User: The target is the bacterial XisI protein.

Target sequence: MDKLEKYRQILVSIVRKHAQYKPSHGKIECLCVCDQESDNYLLMDTGWDKTGRVHAVVFHLRIIDGKICIEWDGTERGITTELLELGVEKDDIILGFIRPEYRQFTDFSVA

Starting nanobody: QVQLQESGGGLVQPGGSLRLSCAASGTISSNDIVGWYRQAPGKERELVASILSADFLLYAESVEGRFTISRDNVKNTLYLQMNSLKPEDTAMYYCRDLDTNSWGQGTQVTVSS

Predicted structure:
């Protein structure tokens, strides 16, 4: 199995795992949005709570040029930790929520 | 809370085989991501193999073609068949349910002539 397909399945599995552990209670749903054609993998919360409308991306992951880009990560444990635990190489992880010029100061890929 | 218990480790010669088992005391959902990890002395714990889904098995490059992960949903048991063992496979092996973040206590595998 090639590396790109391995990464796609890892991302699908992560989105599904997080959706399982966020059961819909009352008026909030956890939605898995996995699009392998564009390589966009999102978990979203949507619904209502006491403050009004809830509509938020919990995390957003992409594959760009064979690397996994974390566009947003609202998880407590951190998506980078989960990726490393499933064997994703540090050099294949881009912290997309960090300005490109500051990425060189991380342990991960600049691009 | 799921409790996981590994068995089947031991001392084996290079080229030998072992089959590890991981029994769960609670229910492991058939959709849970499960896997085997290992840790050699002085090294970080690393992934060996995982079942991402019924259709997708993931292996570390160092064990691909030699190790086979499987599960028996009736027995609620995860397996690791290890063939063509090498000295560098020596480590404590742990099973894990990634969905519940549950770990077993570990079983030692030692490959030595």
């Amino acid at each position: 199995m090639d590396k790109l397909e391995k990464y796609r399945q890892i991302l699908v599995s992560i989105v599904r795992k997080h959706a399982q552990y966020k059961p819909s209670h009352g008026k909030i749903e956890c939605l898995c949005v996995c699009d392998q054609e564009s390589d966009n993998y999102l978990l979203m919360d949507t619904g209502w709570d006491k403050t009004g409308r809830v509509h938020a991306v919990v995390f957003h992951l992409r594959i760009i040029d064979g690397k996994i880009c974390i566009e947003w990560d609202g998880t407590e444990r951190g998506i980078t930790t989960e990726l490393l635990e499933l064997g994703v190489e540090k050099d294949d992880i881009i912290l997309g929520f960090i300005r490109p010029e500051y990425r060189q100061f991380t342990d991960f890929s600049v691009a | 809370q799921v409790q996981l218990q590994e068995s089947g480790g031991g001392l084996v010669q290079p080229g030998g085989s072992l089959r590890l088992s991981c029994a769960a005391s609670g229910t492991i959902s058939s959709n849970d991501i499960v896997g085997w990890y290992r840790q050699a002395p002085g090294k970080e714990r690393e992934l060996v193999a995982s079942i991402l889904s019924a259709d997708f098995l993931l292996y570390a490059e160092s064990v691909e073609g030699r190790f086979t992960i499987s599960r028996d949903n009736v027995k609620n048991t995860l397996y690791l068949q290890m063939n063509s063992l090498k000295p560098e496979d020596t480590a404590m092996y742990y099973c894990r349910d990634l969905d519940t973040n549950s770990w077993g206590q570990g079983t030692q595998v030692t490959v030595s002539s």

Advisor: Every structure and binding outcome here comes from computation, not from experiment.

User: Would the N31D+L98M variant bind the target weaker than the starting nanobody, or stronger?

Advisor: Stronger, by prediction, so it becomes the running best. In CDR3, L98 rests on target L86, while the longer, flexible M98 also reaches target E82. CDR1 position 31 only grazes target Q20 either way, and binder F56 loses contact with target E5. Methionine's reach may explain the gain, but neither edit is tested alone.

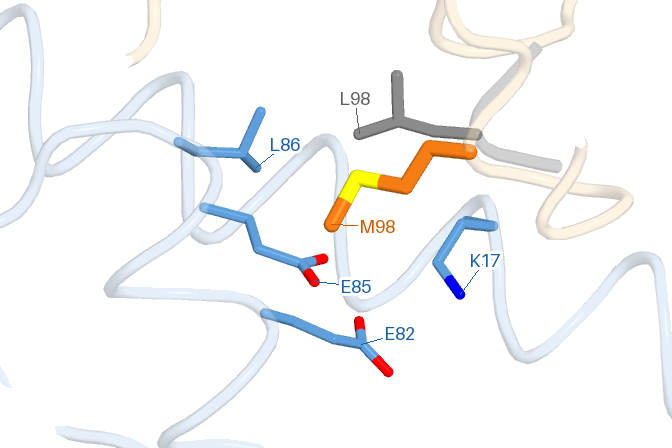
L98M beside target E82 and L86, with the old side chain gray, the new one orange and target residues blue. Each close-up shows one of several predicted models, with close polar atoms joined by dashes; only those that persist from model to model count as bonds in the text.

User: I only have budget for variants that improve binding. Does L52G qualify?

Advisor: It doesn't; predicted binding falls sharply. L52 in CDR2 lies against target Q9, I10, S13 and L86, all in helices. Glycine has no side chain to cover that patch, which probably explains why the variant has no reliable placement.

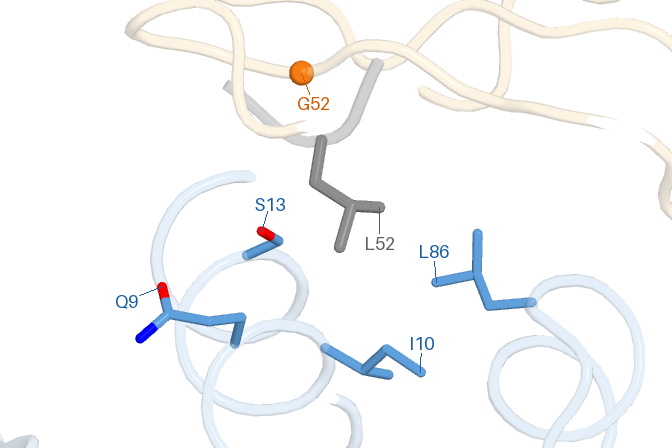
L52G laid onto the earlier pose, with target Q9, I10, S13 and L86.

User: Does D31Y+T100S sacrifice binding strength?

Advisor: No, modelled strength is preserved, though the running best stays. Binder Y31 merely brushes target K17 and Q20. Binder positions 99 and 100 lose their backbone hydrogen bonds to target Y21. Possibly in compensation, binder S29 bonds to target Q20, and binder I33 meets target I14 and L86.

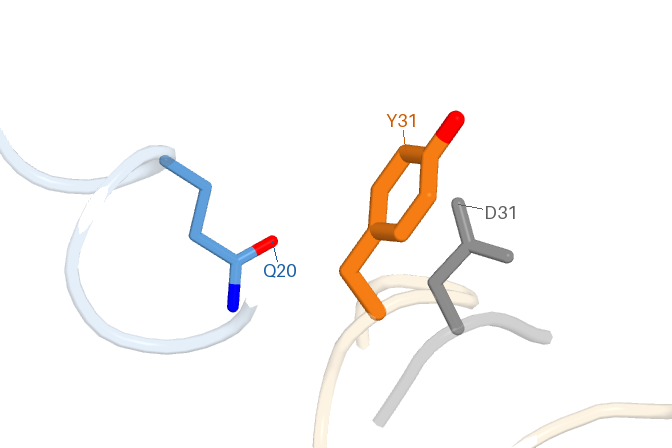
D31Y beside target Q20.

User: Would T100S alone bind weaker than the running best, or stronger?

Advisor: Probably neither; the predictions are roughly equal, and the edit is left out. The same two backbone hydrogen bonds to target Y21 disappear, now with nothing gained, so they seem to contribute little. The similar outcome with D31Y suggests that edit matters little too.

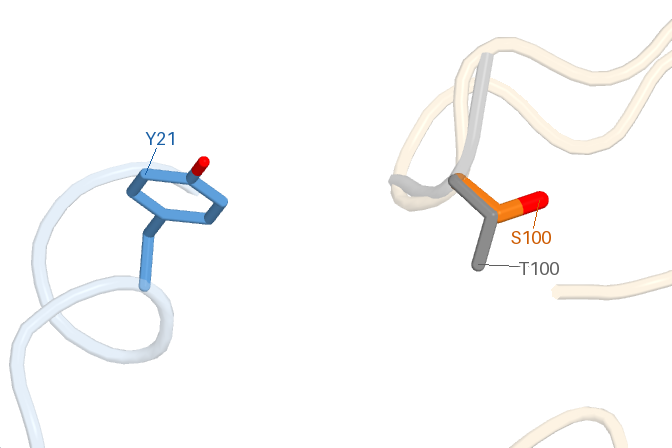
T100S beside target Y21.

User: Does R96S+N101D earn a place in my budget?

Advisor: It doesn't; computed binding goes down. Binder R96 forms a salt bridge with target E85 despite lying near the positive target R77, whereas S96 holds no lasting contact. Binder N101 only skims R77; D101 forms a salt bridge with it but sits near the negative E85. Binder T100 also loses its bond to target Y21. The original charge pairing may suit this spot better, though the edits are not separated.

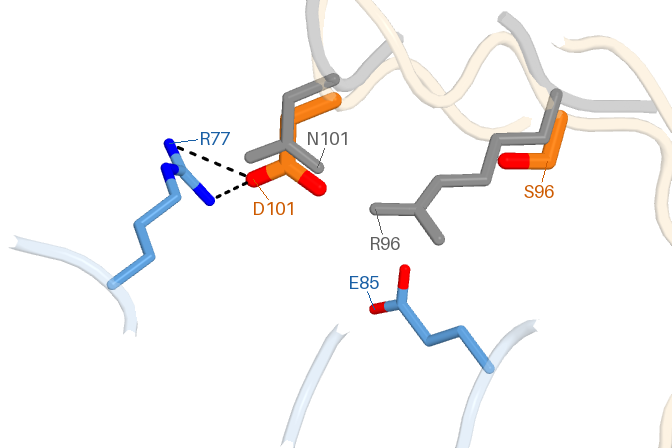
R96S+N101D beside target R77 and E85.

User: Does L52Y cost binding strength?

Advisor: Yes, a great deal in the prediction. Leucine's fit against target Q9, I10, S13 and L86 gives way to no dependable binding arrangement. Since glycine also fares badly, the site seems to need a nonpolar side chain of moderate size, and tyrosine may be too bulky.

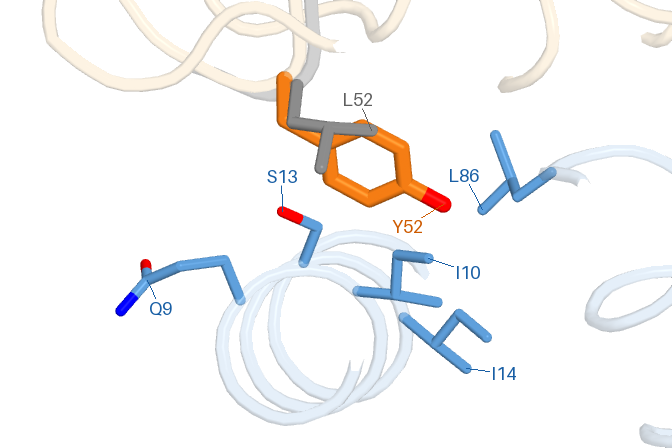
L52Y laid onto the earlier pose, with target Q9, I10, S13, I14 and L86.

User: Would F56Y+T100Y bind weaker or stronger?

Advisor: Probably neither; it is modelled as about equal and is not carried forward. In CDR2, Y56 covers target M1 and Q9 just as F56 does, consistent with keeping the aromatic ring. Binder Y100 finds no stable partner, and both backbone bonds to target Y21 go. Binder I33 gains target L86, while binder Y37 stops packing against target E85.

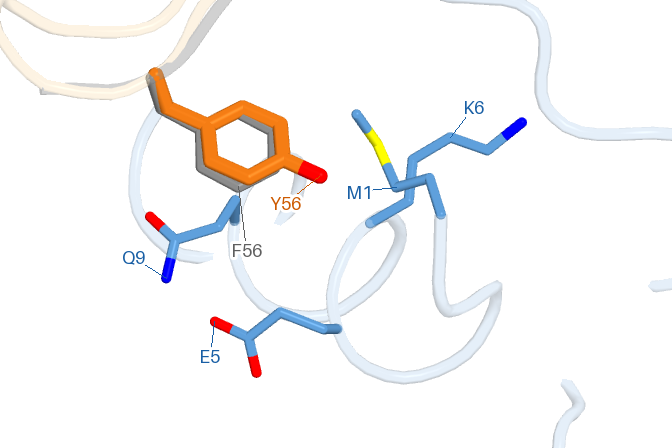
F56Y beside target M1, E5, K6 and Q9.

User: Does D55N+M98F qualify as an improvement?

Advisor: It doesn't; expected binding drops steeply, with no trustworthy docking. Binder D55 has no steady contact to lose, while M98 sits against target E82 and L86. A rigid ring may not fit where methionine can bend, but an effect of D55N cannot be excluded.

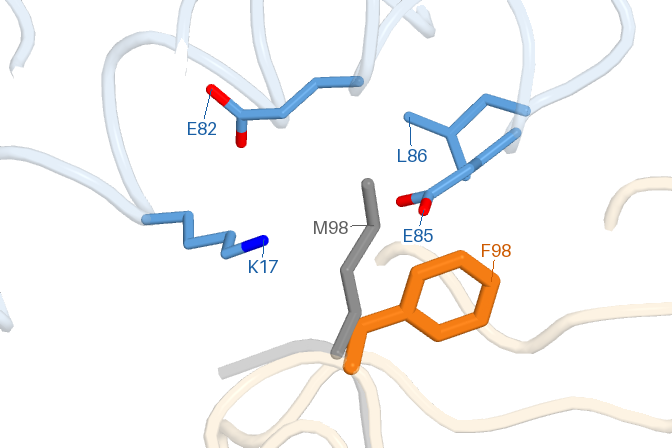
M98F beside target K17, E82, E85 and L86.

User: Does I33V+D99S sacrifice strength?

Advisor: Yes, predicted strength is lost. I33 in CDR1 presses against target S13 and K17, but the shorter valine hardly reaches S13. Binder S99 still touches target K17 and Y21, without D99's backbone bond to Y21. Binder L52 also loses target L86 and binder M98 loses target E82, although binder F56 regains target E5. Looser packing is a plausible cause, and either edit could contribute.

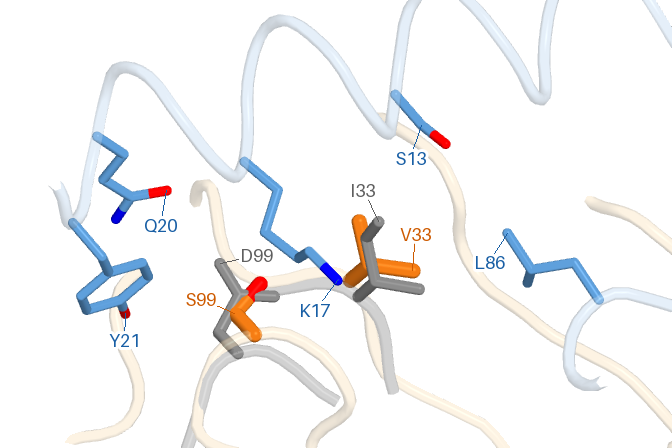
I33V+D99S beside target S13, K17 and Y21.

User: Would L52K+F56V bind weaker or stronger?

Advisor: Much weaker, by prediction, with no settled position on the target. Lysine brings a charge to where binder L52 meets the nonpolar target I10 and L86, and valine removes the ring lying on target M1 and Q9. The earlier results at 52 make lysine a suspect, without clearing valine.

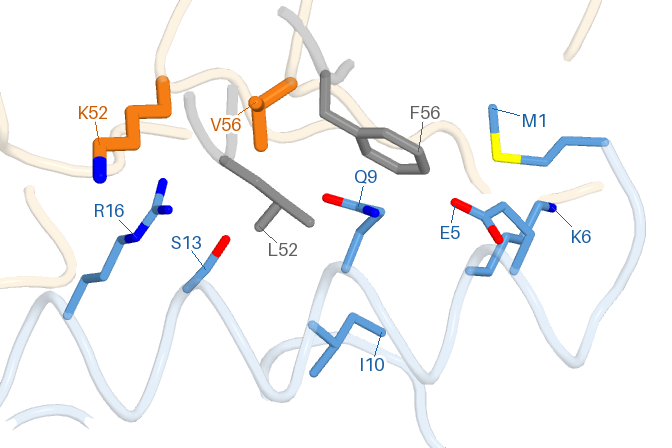
L52K+F56V laid onto the earlier pose, with target M1, Q9, I10 and S13.

User: Is D99N worth my budget?

Advisor: It is; predicted binding goes up, making this the running best. Binder D99 touches target K17 and Y21, with a backbone bond to Y21. N99 keeps K17 and hydrogen bonds to target Q20 instead, while binder T100 also releases Y21. Unlike aspartate, asparagine has a side chain that can donate a hydrogen bond, which may make it the better partner for Q20.

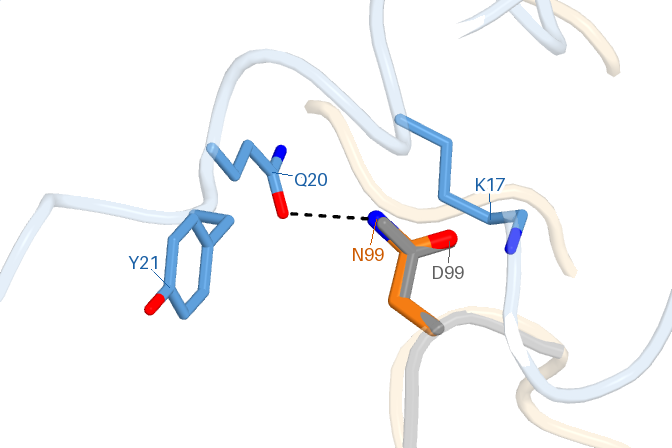
D99N beside target K17, Q20 and Y21.

User: Does L52I+F56Y give up binding strength?

Advisor: Yes, modelled binding weakens. Binder I52 keeps target Q9, I10 and S13 but misses L86. Binder F56 touches only target Q9 in the running best, and Y56 adds target E5 and K6, with a hydrogen bond to the K6 backbone. Those extra contacts do not rescue the variant. F56Y was tolerated in an earlier pair, so isoleucine's different branching is the likelier cause.

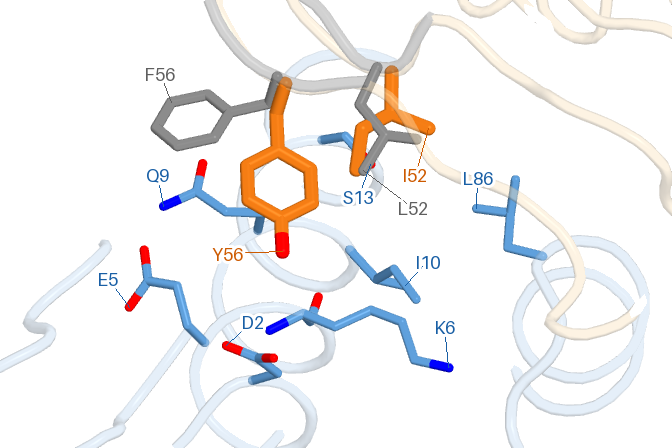
L52I+F56Y beside target E5, K6, Q9, I10, S13 and L86.

User: Would I33R+F56G bind weaker or stronger than the running best?

Advisor: Far weaker is the expectation, and no convincing complex emerges. Arginine puts a long, positive side chain where binder I33 meets target S13 and the positive K17, while glycine strips the ring from target Q9. Repulsion, crowding or lost packing could each be responsible.

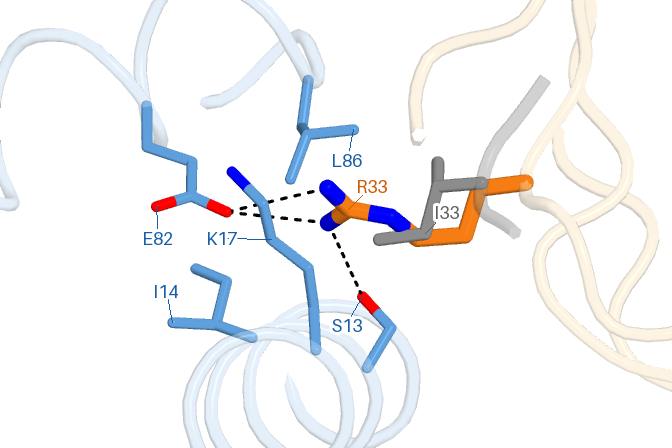
I33R beside target S13, I14 and K17.

User: Does N99V qualify for the budget?

Advisor: It doesn't; computed binding goes down a long way. Binder V99 leans on target Y21, giving up asparagine's contact with target K17 and its bond to target Q20. Binder M98 loses K17 as well. Aspartate also lacks the Q20 bond, so the damage may owe something to a branched, nonpolar residue drawing the loop off K17.

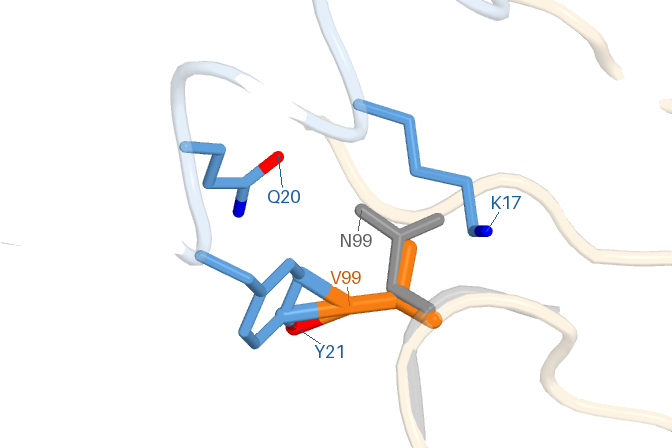
N99V beside target K17, Q20 and Y21.

User: Does F56W+L58F sacrifice strength?

Advisor: Yes, the predicted loss is large, and the binding mode becomes uncertain. Binder F56 rests on target Q9, and binder L58 on target K6 and I10. Enlarging both may crowd CDR2 against this helix, though the share of each edit is unknown.

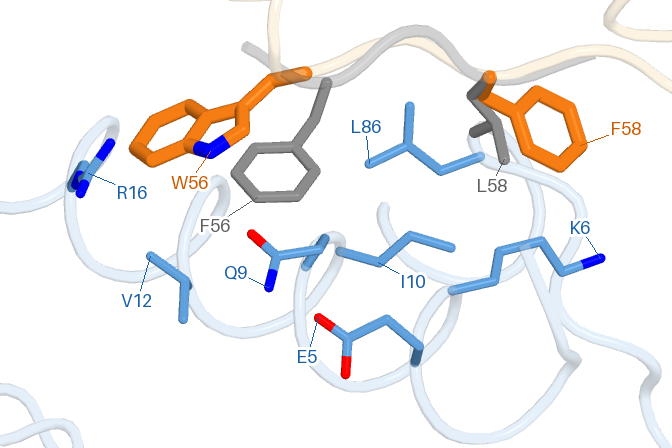
F56W+L58F laid onto the earlier pose, with target K6, Q9 and I10.

User: Would L58N+M98L bind weaker or stronger?

Advisor: Much weaker in the modelling, with no reliable placement. Polar asparagine replaces the leucine covering target K6 and I10, and position 98 gives up the methionine spanning target K17, E82 and L86. The starting nanobody docks with L98, which points toward L58N without isolating it.

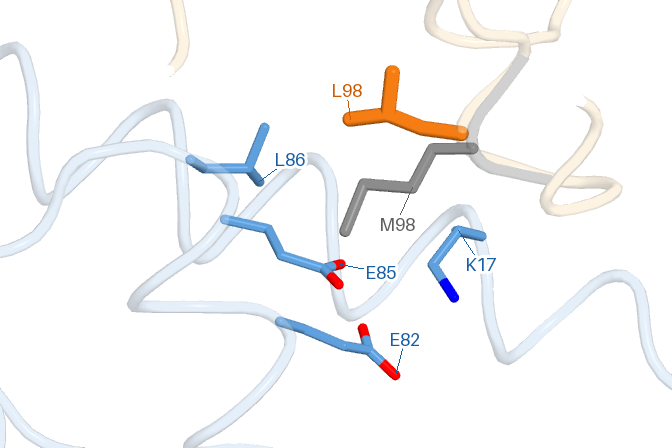
M98L laid onto the earlier pose, with target K17, E82 and L86.

User: Which design comes out best overall?

Advisor: The one carrying N31D+L98M+D99N. It is predicted to bind far better than the start, with moderate confidence in its modelled interface.

Final sequence: QVQLQESGGGLVQPGGSLRLSCAASGTISSDDIVGWYRQAPGKERELVASILSADFLLYAESVEGRFTISRDNVKNTLYLQMNSLKPEDTAMYYCRDMNTNSWGQGTQVTVSS

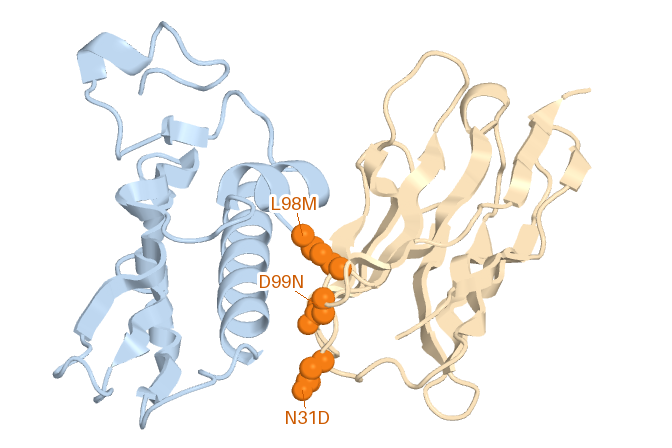
The final complex, with the target pale blue, the binder pale orange and side chains that differ from the start as orange spheres.

User: What does this target want from a binder?

Advisor: The predictions favor medium-sized nonpolar side chains against its helices. Binder L52, spanning target Q9, I10, S13 and L86, is the clearest case. Paired edits also support binder I33 against target S13 and K17, L58 against target K6 and I10, flexible M98 against target K17, E82 and L86, and phenylalanine or perhaps tyrosine at 56 over target Q9.

Among polar contacts, they favor binder N99 bonding to target Q20 and binder R96 pairing with target E85. Framework Y37 and L47 meet target E85 and L86 respectively but are untested, while binder positions 31 and 100 look tolerant.

They disfavor glycine or tyrosine at binder position 52 and valine at 99. Less certainly, because these edits come in pairs, they also disfavor lysine or isoleucine at 52, arginine or valine at 33, very small or very large residues at 56, a ring or polar group at 58, and a ring at 98.